# Mutating a nanobody against Pseudomonas UmuD

Our target was UmuD from Pseudomonas, a protein of the bacterial response to DNA damage. The site spanned several strands and their neighbouring loops, a surface mixing hydrophobic side chains, charges and exposed backbone.

Target sequence: MNIRAPHVYLVAITGESMQGVGIFDGDLAVVDRAIEPIHGHVVVALLNNEPVCKRLCKRGQEVVLLSENPKFPTRYVLEGDELSIWGVITSTVRRHV

Starting nanobody: EVQLVESGGGLVRAGGSLRLSCAASLRTDDVAPLASGWFRQDPGKEREFVAAIILSDGSTSYPDSVKGRFTISKDNARNAVYLQMNNLKPEDTAVYYCAVAVLYSPRSRQYDYWGQGTQVTVSS

Here is the predicted structure of the unmutated complex.
């Protein structure tokens, strides 16, 4: 993996919304903007210019952003929202020291 | 929505000191800023890099023009970043902007979100 490639980005994960898929507070996530986002990918999305980390669910024409923690609500994309699926998370790094 | 508010600017005599503050309001529950920095700009000139800090490990960088005089630091409890500016010179007169990188490119080291700026004026 070449983290210096122009389509590769890093984001710092906070909170517990994705812990059900092994993504935890304090993790560093690797995002690849060259990968076409498809149903089931974990993505960084910009919802009304706010970055979020969610699982992408495509149901026909509807896009739904899922948390991987039952304590967190599903994000529906409502009329008037601006949504961009910004990039696909391919891996995460956790420091133990 | 990410908002950055700078404070601490003002008028100071050459040789003096100022401390700038940048308070970040990040409303997302999933993603935190990875890096923060300070930039400055005189009217009619290009924006100049002044200082950067990697928020996860505290590592810093500075250009030669301010190294040894300026110090960037963070306060995680207040979600704030500071720029301590010592031994100020008239050449340091500028609007100072704070910035954060949330969607961080290691190759380009670009910043995603910017404050509105705070004026620093250093008189002789």
């Amino acid at each position: 993996m070449n983290i210096r490639a122009p389509h590769v980005y890093l984001v710092a994960i906070t909170g517990e919304s994705m812990q059900g898929v092994g993504i935890f507070d304090g993790d560093l996530a690797v995002v690849d903007r060259a990968i076409e986002p498809i149903h089931g990918h974990v993505v960084v999305a910009l919802l009304n210019n706010e970055p979020v980390c969610k699982r992408l669910c495509k149901r026909g024409q509807e896009v739904v952003l899922l948390s991987e923690n039952p304590k967190f609500p599903t994000r529906y994309v409502l009329e008037g929202d601006e949504l961009s699926i910004w990039g696909v998370i391919t891996s995460t790094v956790r420091r133990h020291v | 929505e990410v908002q950055l508010v700078e404070s601490g600017g003002g008028l100071v005599r050459a040789g003096g000191s100022l401390r700038l503050s940048c308070a970040a309001s990040l409303r997302t529950d999933d993603v935190a800023p990875l890096a923060s920095g300070w930039f400055r700009q005189d009217p009619g000139k290009e924006r100049e890099f002044v200082a950067a800090i990697i928020l996860s490990d505290g590592s810093t960088s500075y250009p030669d023009s301010v190294k040894g005089r300026f110090t960037i630091s963070k306060d995680n409890a207040r979600n704030a970043v500071y720029l301590q500016m010592n031994n100020l010179k008239p050449e340091d007169t500028a609007v100072y902007y704070c910035a954060v990188a949330v969607l961080y490119s290691p190759r380009s080291r670009q910043y995603d979100y910017w404050g509105q700026g705070t004026q620093v004026t250093v008189s002789s």

The structures and the changes in binding were all computed predictions, never laboratory measurements. Numbering ran sequentially along each chain, rather than by an antibody scheme.

At the start, the binder's CDR1 lay against target A12, T14, S17 and the stretch from E50 to K54, while CDR3 reached target P6, Y9, L10, P51 and W86. Each candidate was made from, and compared with, the best design so far, which we'll call the baseline.

## S56W + Y104W + S105Q

The first candidate, S56W + Y104W + S105Q, ranked better and became the baseline. In CDR2, S56 had made no steady contact. Tryptophan reached target L28, V93 and R95, with hydrogen bonds to R95 and the G26 backbone. In CDR3, W104 kept the backbone hydrogen bond to target L10 and added packing there. Q105 stayed against target Y9 while also touching P6 and bonding to its backbone. All three gained contacts, so none could take the credit alone.

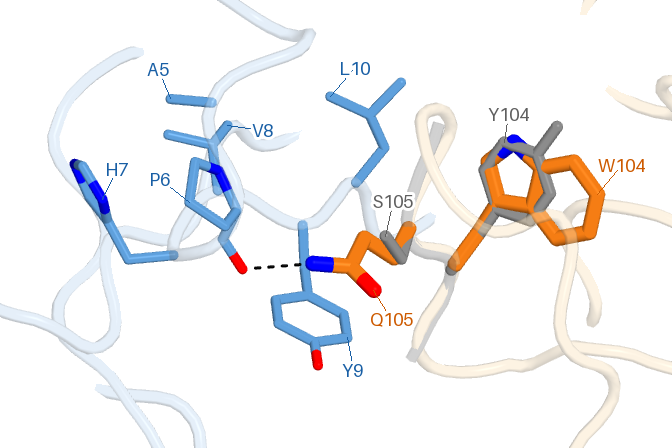
S105Q and Y104W beside target A5 to L10, with old side chains gray, new ones orange and target residues blue. In every panel, a dashed line is a polar contact in that particular model; the description keeps to bonds found in a majority of the models.

## D30Y + V31A + D57N

D30Y + V31A + D57N ranked worse. In CDR1, D30 had formed a salt bridge with target K54 and hydrogen bonds to S17 and the C53 backbone. Tyrosine gave these up and rested on target P51 and C53. A31 traded valine's packing on target V11 and P51 for a backbone hydrogen bond to T14, while N57 in CDR2 leaned more on target R95. Losing the aspartate's polar network was a plausible cost.

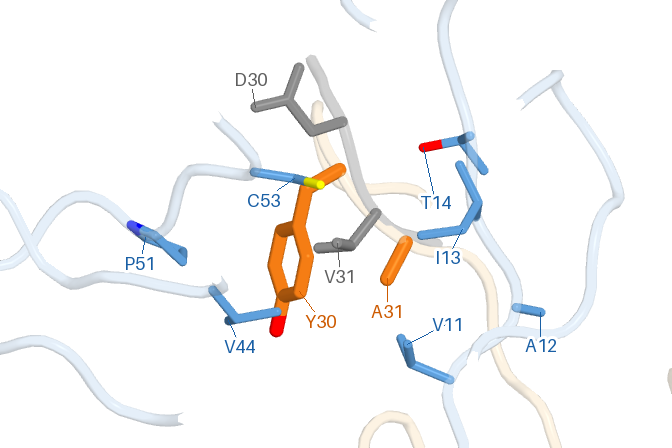
D30Y and V31A with target V11, T14, P51 and C53.

## L103F

On its own, L103F ranked better, and it was carried forward. Leucine at this CDR3 position had rested on target W86. Phenylalanine kept that contact and extended to target V11, V44 and L46, so the broad ring probably filled this hydrophobic patch more completely.

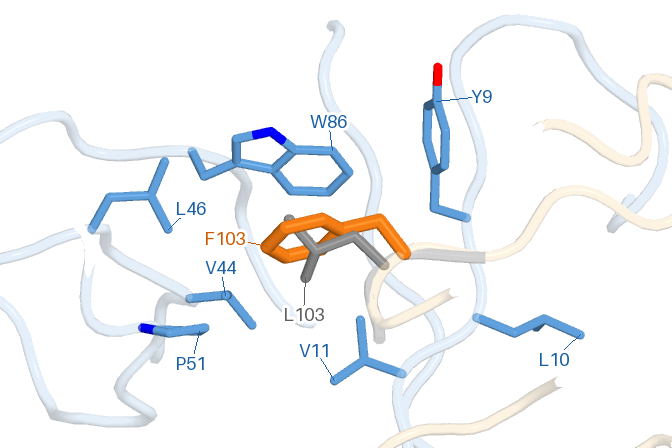
L103F among target V11, V44, L46 and W86.

## V31W + A32S + W104L

With V31W + A32S + W104L, the design ranked far worse. V31 had sat against target V11, P51 and V52, while the binder's A32 and W104 had paired their backbones with target A12 and L10. The candidate could not be placed reliably, leaving no new contacts to read. Crowding by the tryptophan at 31 was one possibility.

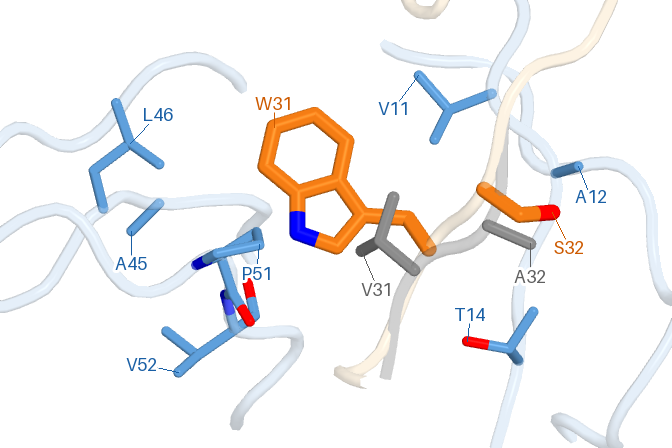
V31W and A32S with target V11, A12, T14, P51 and V52.

## P106R

P106R, in CDR3, ranked worse. Proline had lain against target L10, whereas arginine ended up near target R4. Exchanging a hydrophobic contact for neighbouring positive charges likely explained the drop.

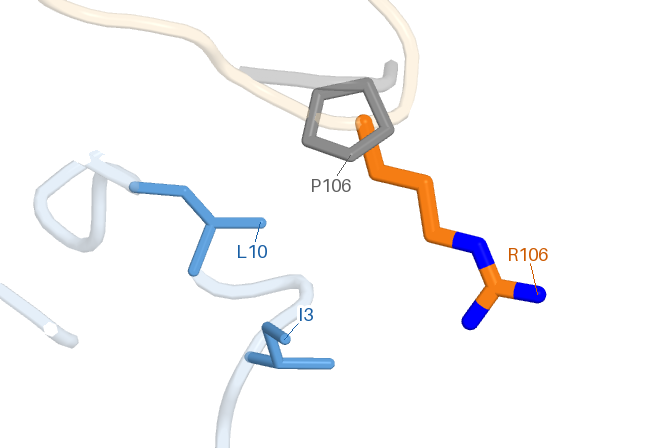
P106R with target I3 and L10.

## D57G + P106M

The pair D57G + P106M ranked far worse. In the baseline, D57 touched target R95 and P106 touched target L10, but the candidate had no trustworthy placement. Adding glycine and removing proline could each have loosened a loop, though no contacts were available to support that idea.

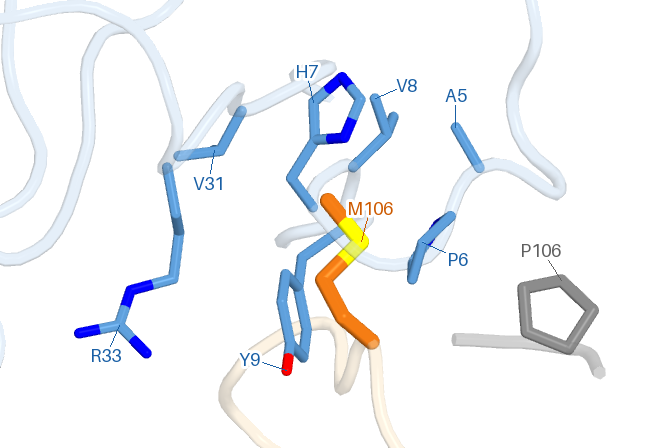
P106M, with the candidate overlaid on the baseline's pose, near target A5 to Y9.

## D30Q

Changing only D30 to glutamine, D30Q, made the design rank worse. The backbone hydrogen bond with target T14 and the packing on V52 survived. The salt bridge to target K54 and the hydrogen bonds to S17 and C53 did not. This isolated mutation suggested that a longer, neutral amide was a poor substitute for a carboxylate beside that lysine.

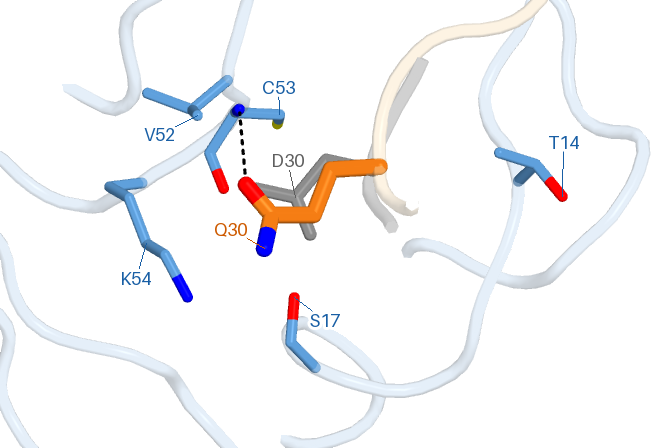
D30Q with target T14, S17, V52, C53 and K54.

## R27H + W104H

R27H + W104H ranked far worse. R27, in CDR1, had only grazed target E50, while W104 had held target L10 through both backbone and side chain. The new complex was too uncertain to interpret. As with leucine earlier, the replacement of W104 came in company, so its share of the loss stayed unknown.

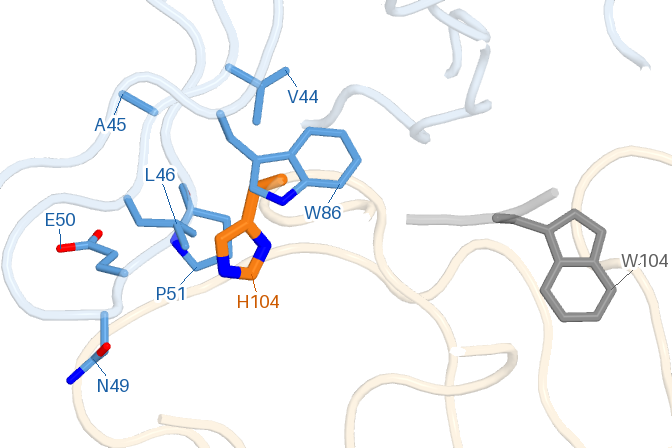
W104H, with the candidate overlaid on the baseline's pose, near target V44, L46, P51 and W86.

## P106T

P106T ranked about the same, so proline stayed. Threonine merely brushed target I3, R4 and L10, and the binder's Q105 lost hydrogen bonds to the backbone of target A5 and V8, while binder T28 gained contact with target P51. Proline's packing thus seemed dispensable, which pointed to charge or bulk as arginine's problem.

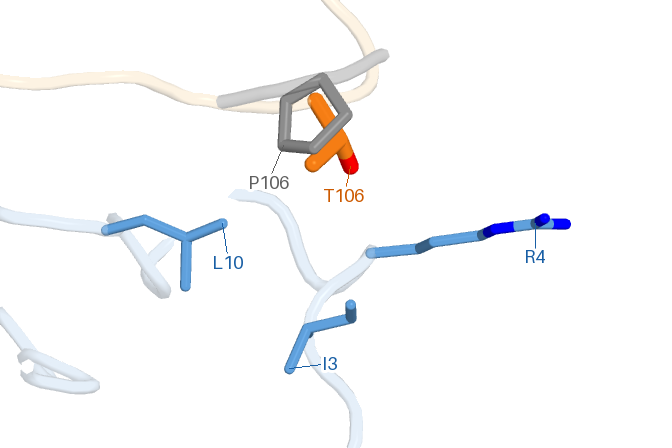
P106T with target I3, R4 and L10.

## W56T

The W56T candidate ranked worse. Tryptophan had covered target L28, V93 and R95 and bonded to the G26 backbone, but threonine hardly reached R95. The binder's L34 also came away from target L28. A large side chain appeared necessary to bridge from CDR2 to this surface.

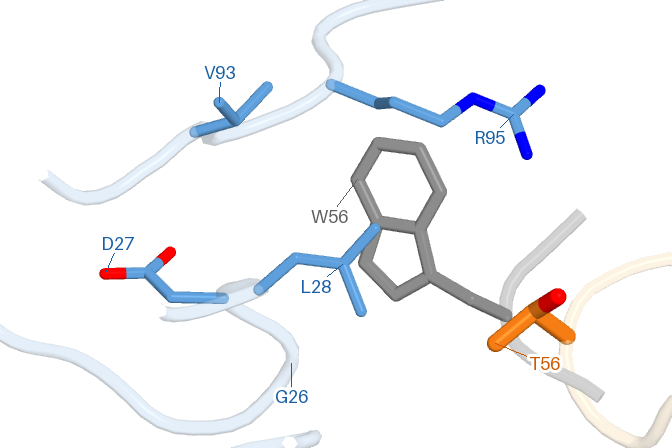
W56T with target G26, L28, V93 and R95.

## D30G + V102D

D30G + V102D ranked better and became the new baseline. Glycine retained only the backbone hydrogen bond with target T14, and D102 in CDR3 just skimmed target P51, where valine had packed. Those local losses did not explain a gain, so consider the neighbours.

The binder's R27 now formed a salt bridge with target E50 and lay on P51. Binder D29 gained contact with target G15, and in this design it bonded to target S17 and paired with K54. Flexible glycine may have let CDR1 settle so that D29 did the old job of D30, although neither mutation was tested alone.

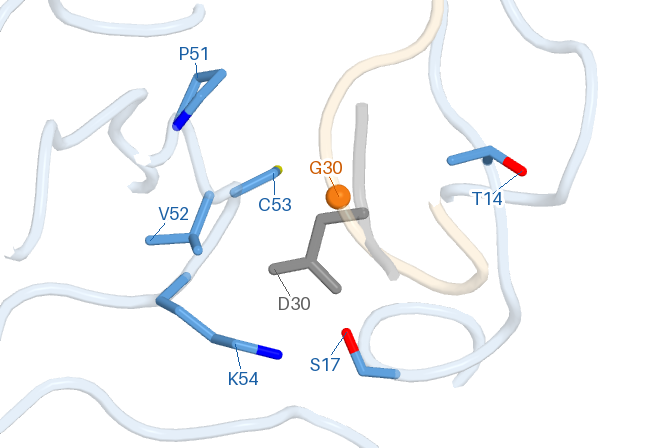
D30G with target T14, S17 and P51 to K54.

## G30N + A32W + W56M

Together, G30N + A32W + W56M ranked far worse, and no dependable arrangement of the complex emerged. The small G30 and A32 had paired with the backbone of target T14 and A12, where a tryptophan at 32 may not have fitted. Methionine also removed the ring that had covered target L28, V93 and R95. These effects could not be separated.

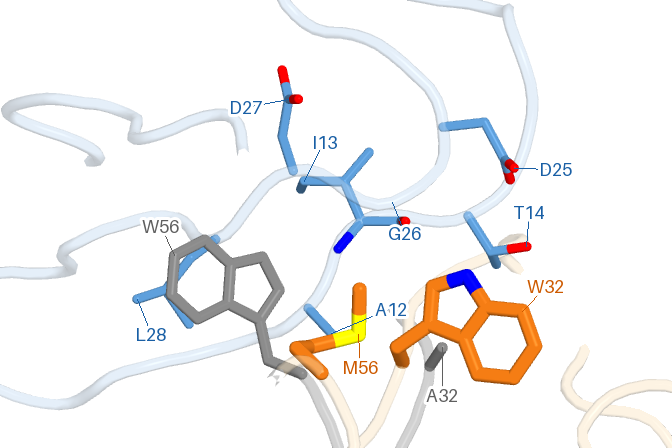
W56M and A32W, with the candidate overlaid on the baseline's pose, near target A12 to T14 and D25 to L28.

## F103V

The single mutation F103V ranked far worse. Phenylalanine had contacted target V11, V44, L46, P51 and W86, whereas valine met only Y9 and W86. The short, branched side chain apparently left most of the hydrophobic patch uncovered.

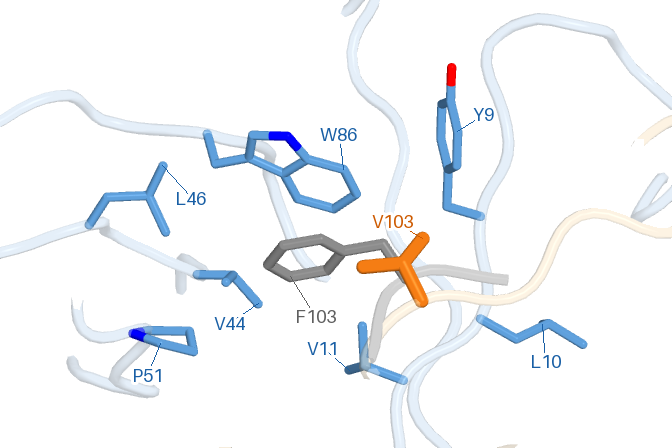
F103V with target Y9, V11, V44, L46, P51 and W86.

## F103Y + P106Y

F103Y + P106Y also ranked far worse. Despite its ring, Y103 touched only target Y9 and W86, perhaps because its hydroxyl was costly to bury among nonpolar side chains. Y106 lay against target R4 instead of L10, and the binder's Q105 lost its bonds to target A5 and V8. Either tyrosine could have contributed.

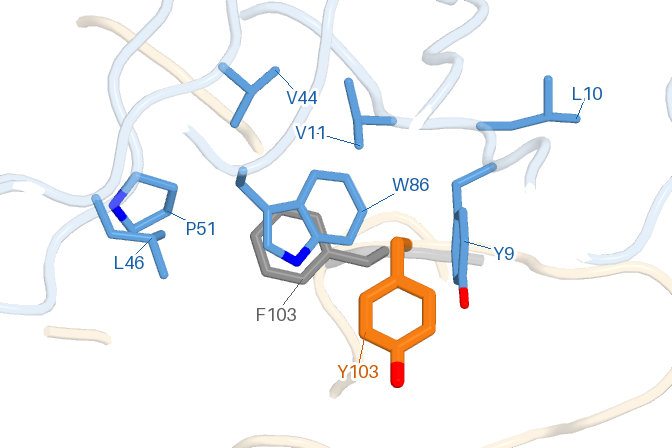
F103Y among target Y9, V11, V44, L46, P51 and W86.

## D29R

The charge reversal D29R ranked far worse. This CDR1 aspartate had nestled against target G15, S17 and F72, hydrogen-bonded to E16 and S17, and formed a salt bridge with K54. Arginine found no lasting contact, the binder shifted, and its R27 lost target E50 and P51. A site lined with backbone amides and a lysine presumably suited a small anion far more than a long cation.

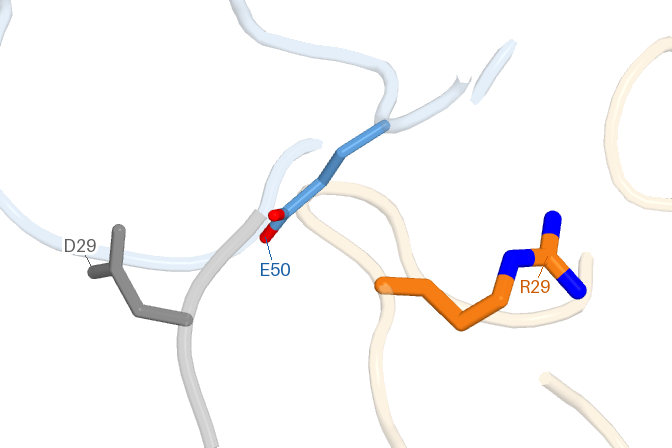
D29R, with the baseline binder overlaid on the candidate's pose, alongside target E50.

## R27H + D102G + R107A

The candidate carrying R27H + D102G + R107A ranked far worse. Histidine lost the salt bridge with target E50 and scarcely met P51. Binder positions 102 and 107 made only glancing contacts before and after. Meanwhile, binder D29 left the backbone of target G15 to S17 for P51 and V52. The clearest changes were therefore in CDR1, though the CDR3 mutations could not be excluded.

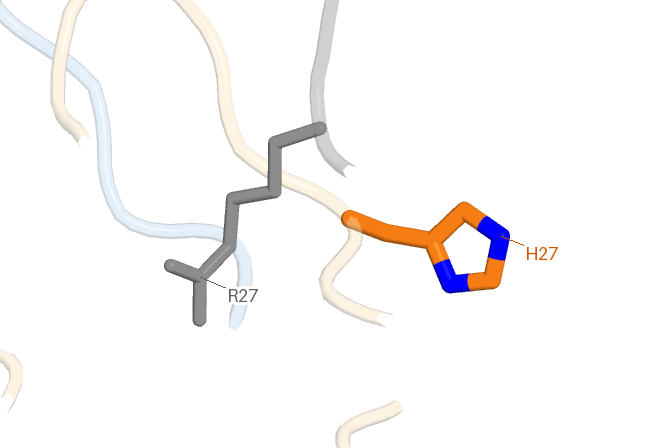
R27H, with the baseline binder overlaid on the candidate's pose and no target residue near enough to draw.

## G30E + D57N

G30E + D57N ranked about level with the baseline and was not kept. Glutamate preserved the backbone bond with target T14 and added packing on V52, a hydrogen bond to C53 and a salt bridge with K54. However, the binder's R27 lost target E50 and P51, and its D29 lost target G15. N57 touched target R95 as aspartate had. The gains and losses seemed to cancel.

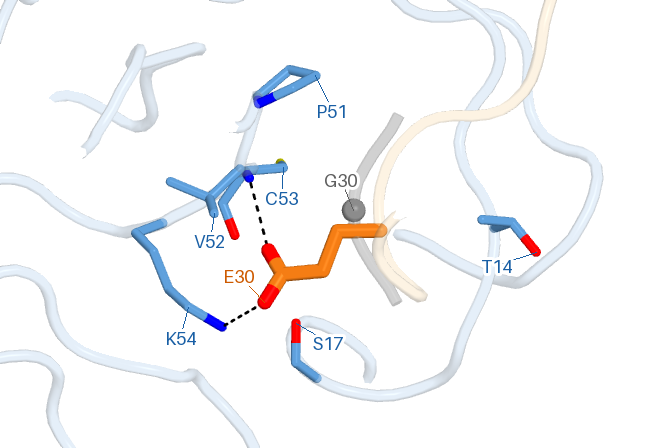
G30E with target T14, S17, V52, C53 and K54.

## R27Y

With R27Y alone, the design ranked worse. Tyrosine still rested on target P51 but could not form the salt bridge with E50. The binder's D29 again lost its hold on the backbone of target G15 to S17, suggesting that arginine both supplied a charge and helped position the loop.

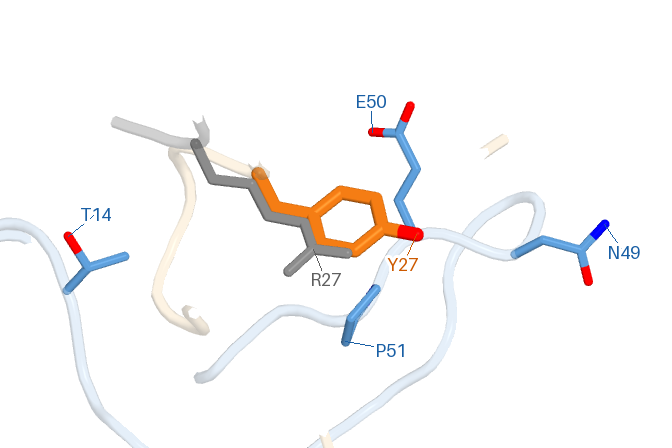
R27Y with target T14, N49, E50 and P51.

## F103I + R107V

F103I + R107V ranked worse. Isoleucine reached target Y9, V11 and W86 but missed V44, L46 and P51. V107 settled against target R4, which arginine had only brushed. Reduced coverage of the hydrophobic patch was the likelier cause, in line with leucine and valine at 103.

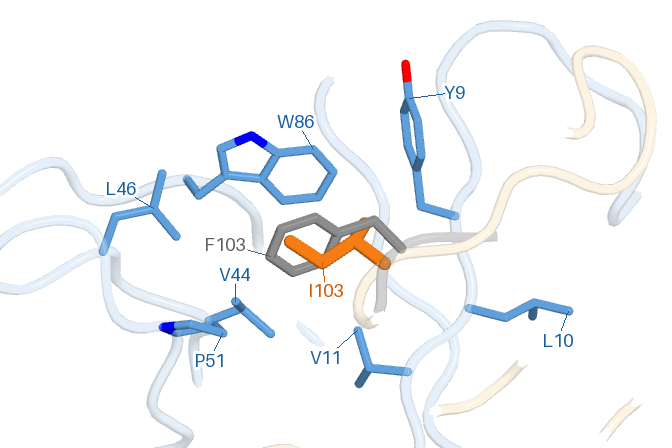
F103I with target Y9, V11, V44, L46, P51 and W86.

## D30G + S56W + V102D + L103F + Y104W + S105Q

The best design overall carried these six mutations. It ranked far better than the starting nanobody, and its interface was predicted with confidence.

Final sequence: EVQLVESGGGLVRAGGSLRLSCAASLRTDGVAPLASGWFRQDPGKEREFVAAIILWDGSTSYPDSVKGRFTISKDNARNAVYLQMNNLKPEDTAVYYCAVADFWQPRSRQYDYWGQGTQVTVSS

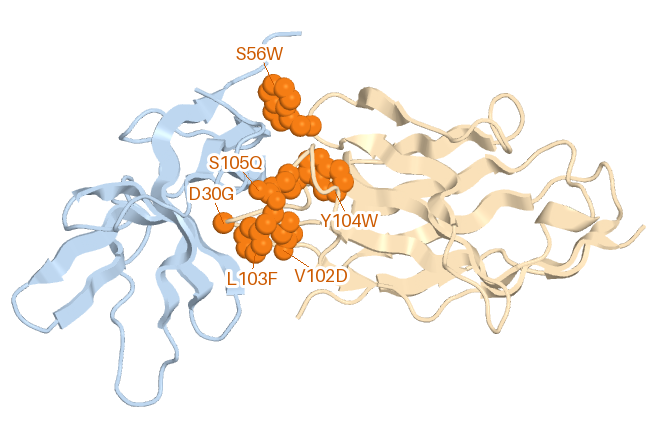
The whole final complex, with the target pale blue, the binder pale orange and side chains that differ from the start as orange spheres.

So what did this target want from a binder? The predictions favored two large hydrophobic anchors. One was phenylalanine at 103, against target V11, V44, L46, P51 and W86. The other was tryptophan at 56, across target L28, V93 and R95.

In CDR1, they favored an acidic side chain facing target S17 and K54, supplied in the end by D29, and arginine at 27 beside target E50. Backbone hydrogen bonds from binder G30, A32 and W104 to target T14, A12 and L10 completed the interface. Keeping a small residue at 32 and tryptophan at 104 looked prudent, though that evidence came only from combined mutations. Binder position 106 accepted either proline or threonine.

For predicted binding, the things to avoid were a smaller aliphatic residue, and probably tyrosine, at 103, a short side chain at 56, and loss of the arginine at 27. The predictions also disfavored placing a positive charge beside the target's own, whether at 29 near target K54 or at 106 near target R4.